# Side-chain replacements in a nanobody designed against RelE

The target was the addiction module toxin RelE: MYEIIISEKLSKKLIKLRKKNILQFNAIFKKAEEIQIDPQRYKNLRYPLNNLKRVHIDSHFVLLYSVDEETKTIILEDFIHHDFAY

The starting nanobody, numbered sequentially along its chain, was: EVQLVESGGRLVRTGGSLRLSCAASGDTFRIYAMGWFRQAPGKEREVVAEIIGKFGLLWHADFVKGRFTISRDNAKNTVYLQMNSLKPEDTAVYYCAAVVSPTYIEDADHWGQGTQVTVSS

Predicted structure:
Amino acid sequence: MYEIIISEKLSKKLIKLRKKNILQFNAIFKKAEEIQIDPQRYKNLRYPLNNLKRVHIDSHFVLLYSVDEETKTIILEDFIHHDFAY
Amino acid sequence: EVQLVESGGRLVRTGGSLRLSCAASGDTFRIYAMGWFRQAPGKEREVVAEIIGKFGLLWHADFVKGRFTISRDNAKNTVYLQMNSLKPEDTAVYYCAAVVSPTYIEDADHWGQGTQVTVSS
Repeated sequence: MYEIIISEKLSKKLIKLRKKNILQFNAIFKKAEEIQIDPQRYKNLRYPLNNLKRVHIDSHFVLLYSVDEETKTIILEDFIHHDFAY
Repeated sequence: EVQLVESGGRLVRTGGSLRLSCAASGDTFRIYAMGWFRQAPGKEREVVAEIIGKFGLLWHADFVKGRFTISRDNAKNTVYLQMNSLKPEDTAVYYCAAVVSPTYIEDADHWGQGTQVTVSS
């Protein structure tokens, strides 16, 4: 089973989001559980960020993550508006 | 039902270190988040640190950042508070709290009995 690590950048955003939009906050954690089961399911970004994957949380925002298959580790990297995720 | 038991509070000197433990028992699979609060005499209870969700999102209040660290051992259903560089201002009763739904730790209805931490000059 893959280990999930939350980056410092995302941790700061999630703390703020919890107070601002708890439903969106909870949706991110639910999606993280899905990613843990099938980390390769979602699309990669374009070069040079092609080591990052993106998944929609809702119609406006995406969760970015990376997968290290050697260590079986998933890093939840960032949460951004989908217009900025190519 | 969830029960929480704190331990580890004692008298320590300024600059000292101390580790608090909070053991959870009962329906621990229901726990969504756990946190540490403190209450000094004549003051309102304030949140010190939290560990949130299955993947352990950590949060520390600014007044303890860099000095206190929350951690969790899921196998033991135990949450810890490592307290370093203690100051007299850290003197308080420290409480462990838990929520069993995806809500704020300030809304907790599961509390431990409290453990006294006293920091002397």

Every structure and every verdict on binding below came from a prediction, and none from a measurement.

## Step 1

The starting nanobody, as the first template, received three replacements: phenylalanine 55 to tyrosine and tryptophan 59 to valine in the CDR2 loop, and proline 102 to tyrosine in CDR3. Phe55 had rested against RelE's Ile4, Ala32, Glu33 and Gln36, Trp59 against its Ile15, and Pro102 against its Asn26, with a backbone hydrogen bond.

Predicted affinity fell. The variant could not be placed reliably, and no single replacement could be blamed.

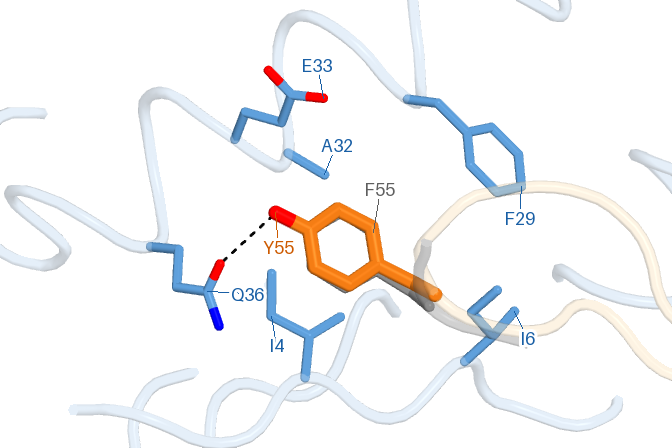
Phenylalanine 55 (gray) to tyrosine (orange), with RelE's Ile4, Ala32, Glu33 and Gln36 in blue. Dashes in these pictures mark polar contacts in a single prediction; the text goes by what most predictions agree on, which may be fewer bonds.

## Step 2

Phenylalanine 55 to leucine removed the aromatic ring beside RelE's Ile4 and Ala32.

This was expected to hurt binding. No dependable structure emerged, but the smaller leucine may have filled that space less well.

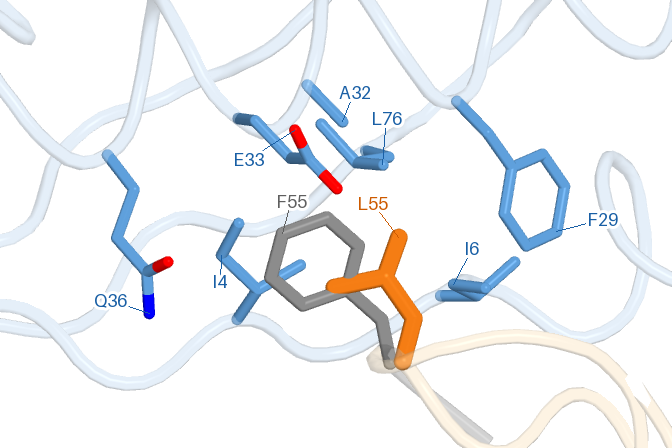
Phenylalanine 55 to leucine, near RelE's Ile4, Ala32 and Gln36.

## Step 3

Phenylalanine 55 to methionine offered the same RelE patch a flexible, unbranched side chain.

The replacement was predicted to destabilize the complex. Its contacts were uncertain, but together with step 2 it suggested that nonpolar character alone was insufficient here in this template.

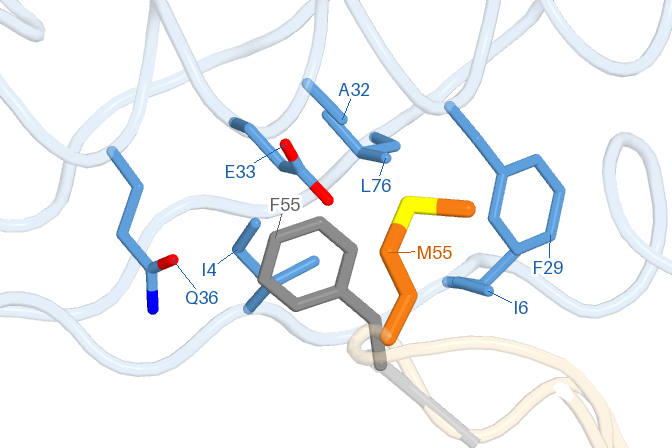
Phenylalanine 55 to methionine, near RelE's Ile4, Ala32 and Glu33.

## Step 4

CDR3 received threonine 103 to aspartate, tyrosine 104 to phenylalanine and isoleucine 105 to tyrosine. Thr103's backbone had hydrogen-bonded to RelE's Arg18, which Ile105 grazed. Tyr104 had hydrogen-bonded to that arginine's backbone and lain against RelE's Arg18, Lys19 and Ile22.

Predicted affinity fell sharply, leaving no trustworthy pose. The replacements may jointly have disturbed the loop's fit around the arginine.

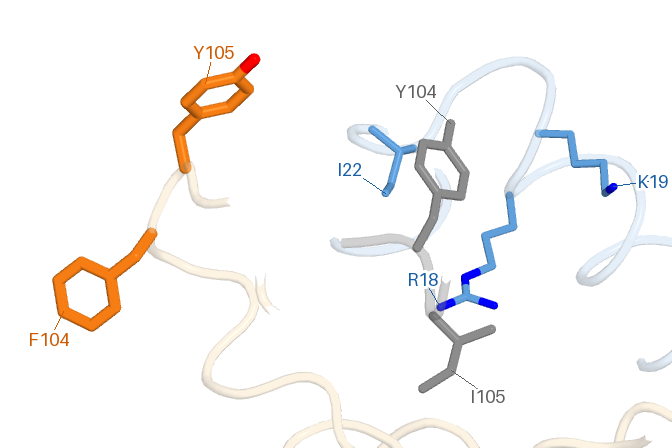
Tyrosine 104 to phenylalanine and isoleucine 105 to tyrosine, overlaid on the earlier pose by RelE's Arg18, Lys19 and Ile22.

## Step 5

Isoleucine 52 to alanine shortened a CDR2 side chain that had leaned on RelE's Arg18 and Phe25.

The variant was expected to be a weaker binder. Its placement was unclear, though alanine's lone methyl group probably left a gap.

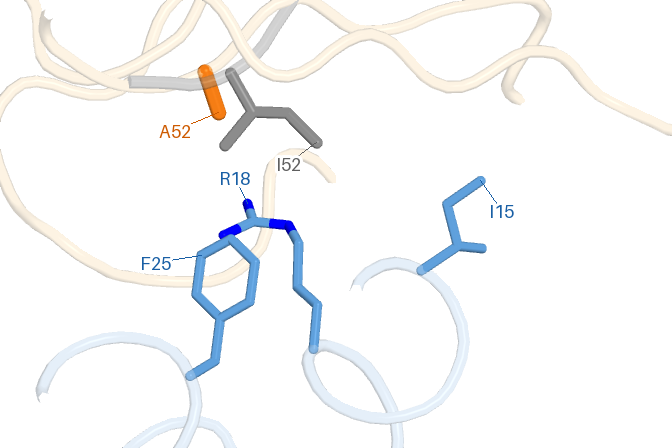
Isoleucine 52 to alanine, beside RelE's Ile15, Arg18 and Phe25.

## Step 6

Threonine 103 to valine exchanged a hydroxyl for a methyl where the nanobody's backbone bonded to RelE's Arg18.

Predicted affinity was essentially unchanged, and the template kept threonine. Val103 preserved the bond, although nanobody Tyr104 lost contact with RelE's Ile22. A bond made by the backbone presumably had little need of the hydroxyl.

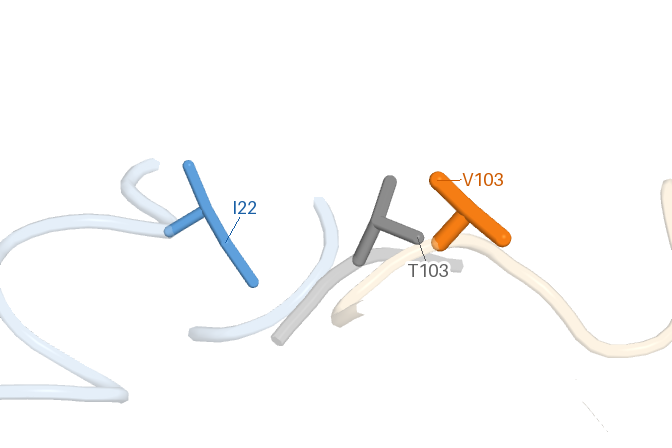
Threonine 103 to valine, with RelE's Ile22.

## Step 7

Glycine 53 to glutamate added a charged side chain where CDR2 had only brushed RelE's Phe29.

This was predicted to impair binding. The pose was unresolved, but a carboxylate may have been costly so near a nonpolar ring.

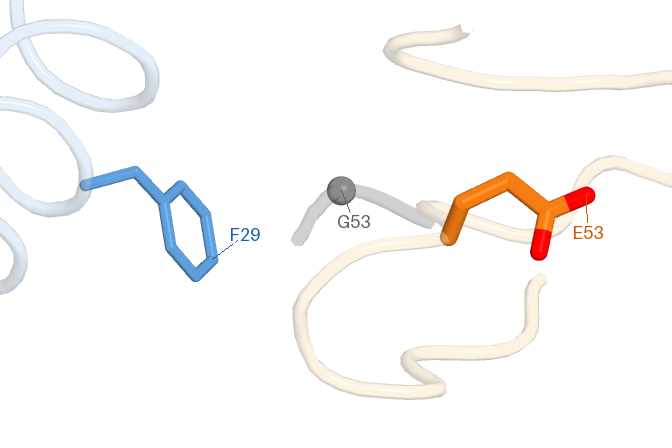
Glycine 53 to glutamate, near RelE's Phe29.

## Step 8

Tyrosine 32 to lysine in CDR1 accompanied leucine 57 to isoleucine in CDR2 and threonine 103 to arginine. Tyr32 had hydrogen-bonded to RelE's Asn26 and Thr103 to its Arg18, while Leu57 nestled among its Ile6, Ser11, Leu14, Ile15, Phe25 and Phe29.

The combination was expected to hurt badly, and it gave no reliable structure. Altered branching at the enclosed position 57, or repulsion between the new arginine and RelE's Arg18, could have contributed.

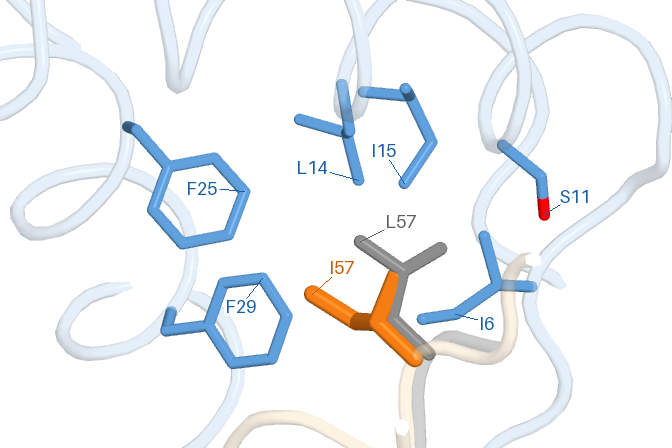
Leucine 57 to isoleucine, overlaid on the earlier pose among RelE's Leu14, Ile15 and Phe25.

## Step 9

This step combined glycine 53 to leucine, proline 102 to leucine and tyrosine 104 to proline. Gly53 had skimmed RelE's Phe29, Pro102 had held its Asn26, and Tyr104 had covered its Arg18, Lys19 and Ile22.

Predicted affinity rose, and the variant became the template. Leu102 kept the backbone bond to RelE's Asn26 and also reached its Phe29 and Lys30. Pro104 touched only RelE's Ile22, and Leu53 made no lasting contact.

Elsewhere, nanobody Tyr32 and Ile52 settled against RelE's Phe29, and Glu50 formed a salt bridge with its Lys19. Tyr32 lost its hydrogen bond, and Phe55 left RelE's Ile4 and Glu33. Fuller burial of the Phe29 ring plausibly outweighed these losses, though no replacement could be credited alone.

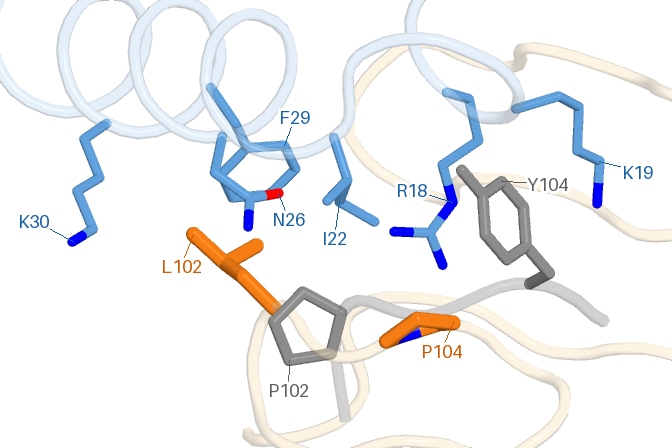
Proline 102 to leucine and tyrosine 104 to proline, with RelE's Ile22, Asn26, Phe29 and Lys30.

## Step 10

Lysine 54 to leucine removed a CDR2 charge. Lys54 had stretched across RelE's Ile4, Phe29 and Glu33 and hydrogen-bonded to its Gln36.

The replacement was predicted to stabilize the complex and joined the template. Leu54 fitted against RelE's Ile4, Phe29 and Ala32, and Phe55 reached its Leu76. Nanobody Glu50 lost its bridge to RelE's Lys19, and Leu57 left RelE's Phe25. Leucine likely suited this nonpolar patch because burying it required no stripping of water from a charge.

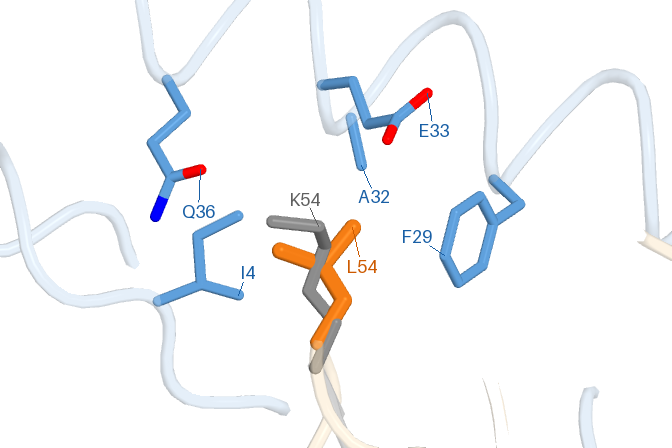
Lysine 54 to leucine, among RelE's Ile4, Phe29, Ala32 and Gln36.

## Step 11

Leucine 57 to isoleucine came with tryptophan 59 to aspartate and proline 104 to aspartate. In this template, Leu57 had met RelE's Ser11, Leu14 and Ile15, Trp59 had lain along its Lys19, and Pro104 had grazed its Arg18.

The variant was expected to be a much weaker binder. Ile57 lost RelE's Ser11, and the aspartates scarcely reached its Lys19 and Arg18. Nanobody Thr103 lost its bond to that arginine, and Glu106 its salt bridge to that lysine. The new charges apparently cost packing without finding partners.

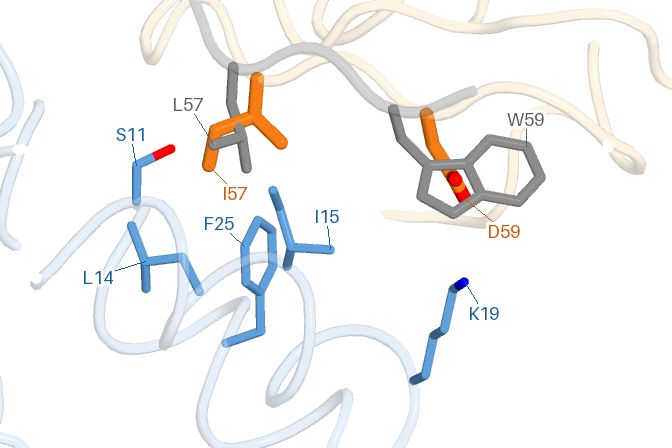
Leucine 57 to isoleucine and tryptophan 59 to aspartate, by RelE's Leu14, Ile15 and Lys19.

## Step 12

The replacements were alanine 33 to aspartate in CDR1, isoleucine 52 to leucine and tryptophan 59 to serine. Ala33 had lightly touched RelE's Arg18, Ile52 had pressed on its Arg18, Phe25 and Phe29, and Trp59 on its Lys19.

Predicted affinity fell steeply. Without a credible pose, poorer packing along this RelE helix remained only a possible cause.

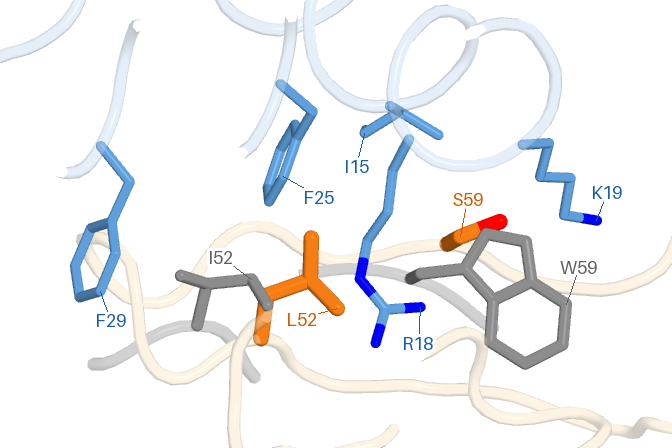
Isoleucine 52 to leucine and tryptophan 59 to serine, by RelE's Arg18, Lys19 and Phe25.

## Step 13

Tyrosine 32 to alanine, leucine 54 to arginine and phenylalanine 55 to tyrosine all altered neighbors of RelE's Phe29. By now Phe55 also contacted RelE's Ile6, Leu14, Phe25, Ala32 and Leu76.

The set was predicted to destabilize the complex severely. Its geometry was uncertain, but removing a ring while bringing a charge and a hydroxyl to a greasy surface was probably costly.

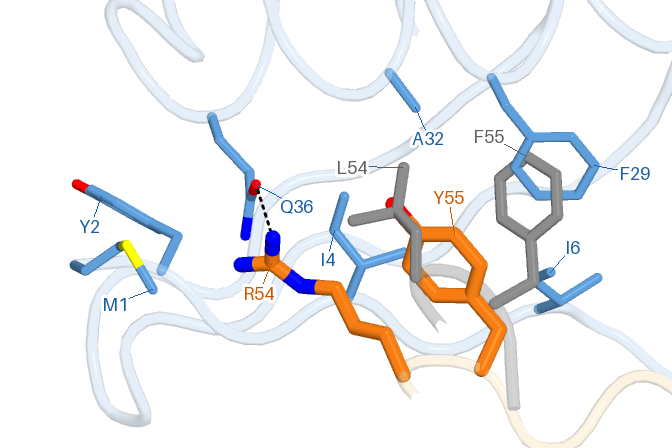
Phenylalanine 55 to tyrosine and leucine 54 to arginine, near RelE's Ile4, Ile6 and Phe29.

## Step 14

Tyrosine 32 to valine and isoleucine 52 to asparagine accompanied glutamate 106 to aspartate in CDR3. Tyr32 had touched RelE's Phe29, Ile52 its Arg18, Phe25 and Phe29, and Glu106 had paired with its Lys19.

This was predicted to impair binding greatly. No firm contacts could be assigned, though polar asparagine may have matched the rings poorly, and aspartate may have fallen short of the lysine.

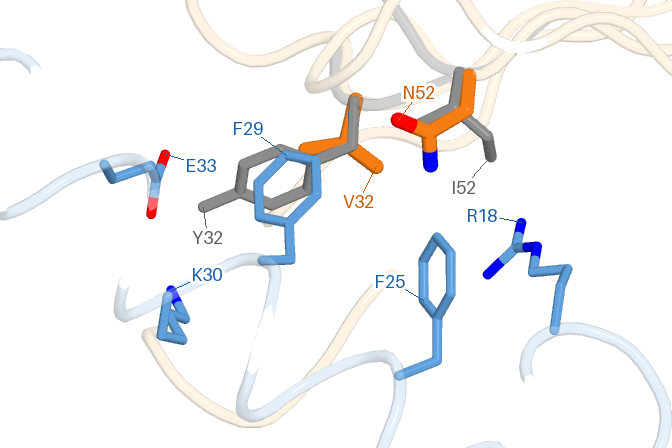
Isoleucine 52 to asparagine and tyrosine 32 to valine, overlaid on the earlier pose by RelE's Arg18, Phe25 and Phe29.

## Step 15

Phenylalanine 55 to leucine recurred, with the ring now seated among RelE's Ile6, Leu14, Phe25, Phe29, Ala32 and Leu76.

Predicted affinity held about level, and phenylalanine stayed. Leu55 touched only RelE's Phe29, Trp59 left its Lys19, and nanobody Leu102 and Thr103 lost their backbone bonds. However, Leu57 gained RelE's Ile6 and Phe25, perhaps compensating. The contrast with step 2 showed that a replacement's cost could depend on the template.

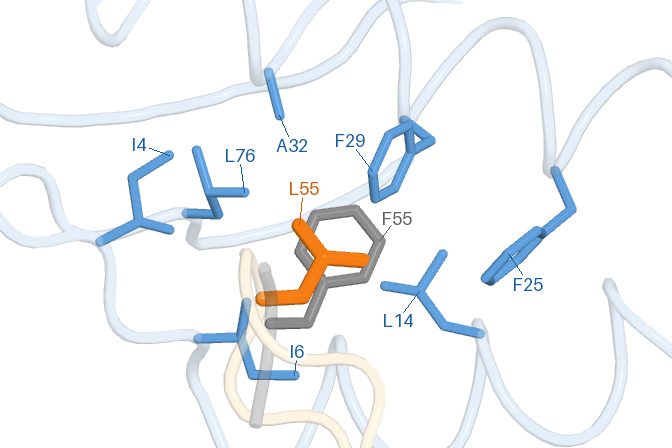
Phenylalanine 55 to leucine, among RelE's Ile6, Phe25, Phe29 and Leu76.

## Step 16

Phenylalanine 55 to leucine, in the same pocket, was joined by leucine 53 to proline and leucine 102 to isoleucine. Leu53 had lacked a steady partner, whereas Leu102 had engaged RelE's Asn26, Phe29 and Lys30.

Together they were expected to hurt considerably. Leu55 kept only RelE's Phe29, and Ile102 only its Asn26, without the backbone bond. Pro53 found no partner, and nanobody Trp59 and Glu106 released RelE's Lys19. Proline's rigidity or isoleucine's branching may have distorted the loops.

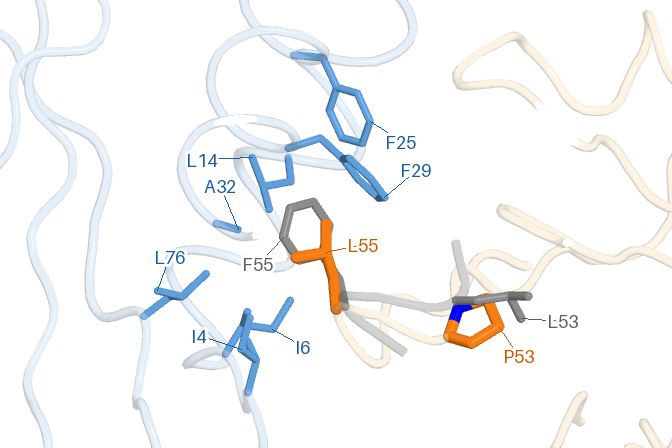
Phenylalanine 55 to leucine and leucine 53 to proline, near RelE's Phe25, Phe29 and Ala32.

## Step 17

Leucine 54 to arginine, now alone, changed the residue lying on RelE's Ile4, Phe29 and Ala32.

Predicted affinity fell a long way. Arg54 kept RelE's Phe29, formed a salt bridge with its Glu33 and hydrogen-bonded to its Gln36, while nanobody Glu50 and Phe55 gained some contacts. Yet Ile52 lost RelE's Phe29, and Phe55 its Leu14 and Phe25. The polar gains seemingly could not repay the disrupted nonpolar packing.

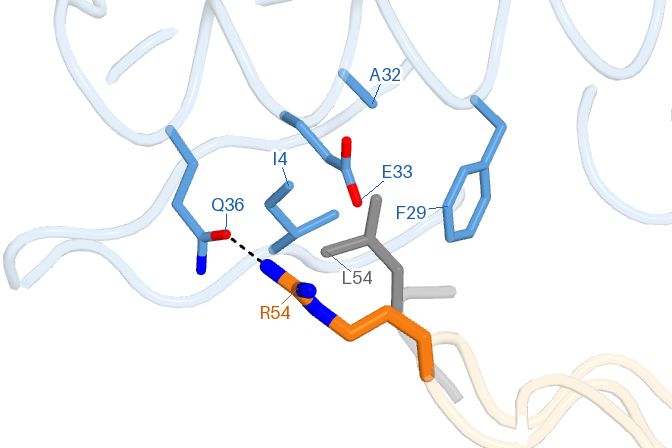
Leucine 54 to arginine, with RelE's Phe29, Glu33 and Gln36.

## Step 18

Leucine 54 to lysine and proline 104 to tyrosine restored starting residues, alongside leucine 58 to isoleucine in CDR2. Leu54 had covered the same nonpolar patch, while Leu58 and Pro104 had merely brushed RelE's Ile15 and Arg18, respectively.

The variant was expected to be a weaker binder. Lys54 regained RelE's Glu33 and Gln36 but lost its Ala32, Tyr104 met its Ile22, and Ile58 stayed peripheral. Among other shifts, nanobody Glu106 lost its salt bridge. Steps 10 and 17 made the charge at position 54 a likely contributor.

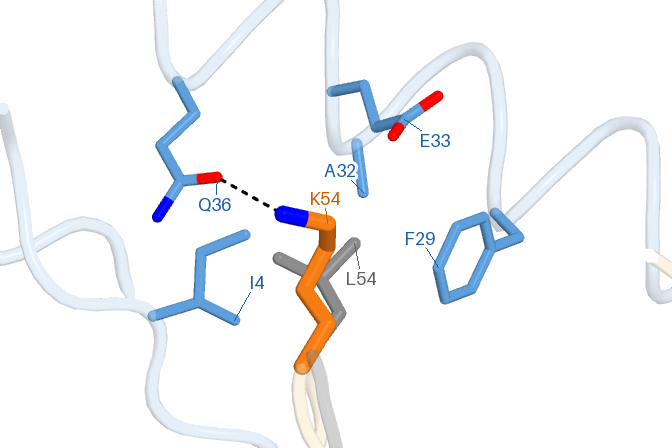
Leucine 54 to lysine, with RelE's Ile4, Ala32, Glu33 and Gln36.

## Step 19

Tyrosine 32 to lysine replaced the CDR1 ring resting on RelE's Phe29.

This was predicted to improve binding and was kept. Lys32 retained that contact and added a salt bridge to RelE's Glu33, while Leu102 gained a backbone bond to its Arg18. Lysine's hydrocarbon stem probably preserved the packing as its charged tip reached the glutamate. In step 8, other replacements or the different template may have hidden this benefit.

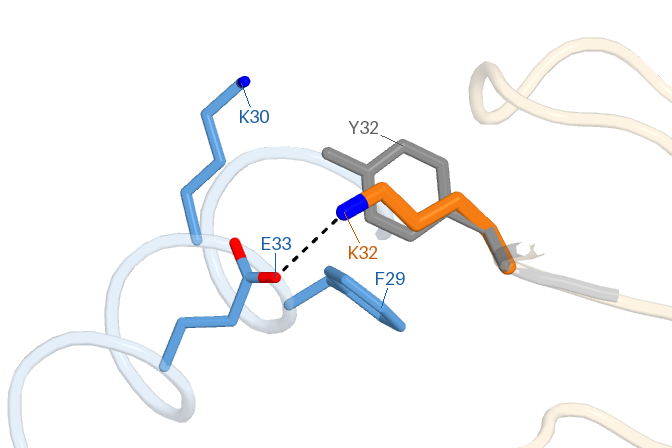
Tyrosine 32 to lysine, beside RelE's Phe29, Lys30 and Glu33.

## What RelE wants from a binder

The best design carried Lys32, Leu53, Leu54, Leu102 and Pro104. It had a confidently modelled interface and was expected to be a far stronger binder than the start.

Its sequence was: EVQLVESGGRLVRTGGSLRLSCAASGDTFRIKAMGWFRQAPGKEREVVAEIILLFGLLWHADFVKGRFTISRDNAKNTVYLQMNSLKPEDTAVYYCAAVVSLTPIEDADHWGQGTQVTVSS

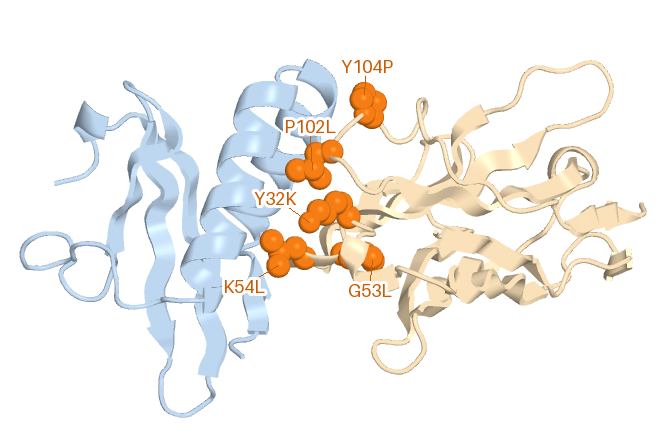
The final complex, with RelE pale blue, the nanobody pale orange and the changed side chains as orange spheres.

The predictions favored a nonpolar CDR2 core of Ile52, Leu54, Phe55 and Leu57, covering RelE's surface around Ile4, Leu14, Phe25 and Phe29. Position 52 preferred isoleucine's bulk to alanine, and position 54 preferred leucine to a positive charge. Phenylalanine was the safest choice at 55, although a later template tolerated leucine.

Around that core, they favored salt bridges from nanobody Lys32 to RelE's Glu33 and from Glu50 to its Arg18. In CDR3, the backbones of Leu102 and Thr103 also held that arginine, while the leucine lay against RelE's Asn26 and Phe29.

They disfavored charges at nanobody positions 53 and 54, even when one at 54 formed a salt bridge. Every variant replacing Leu57 or Trp59 also had lower predicted affinity, although neither position was changed alone.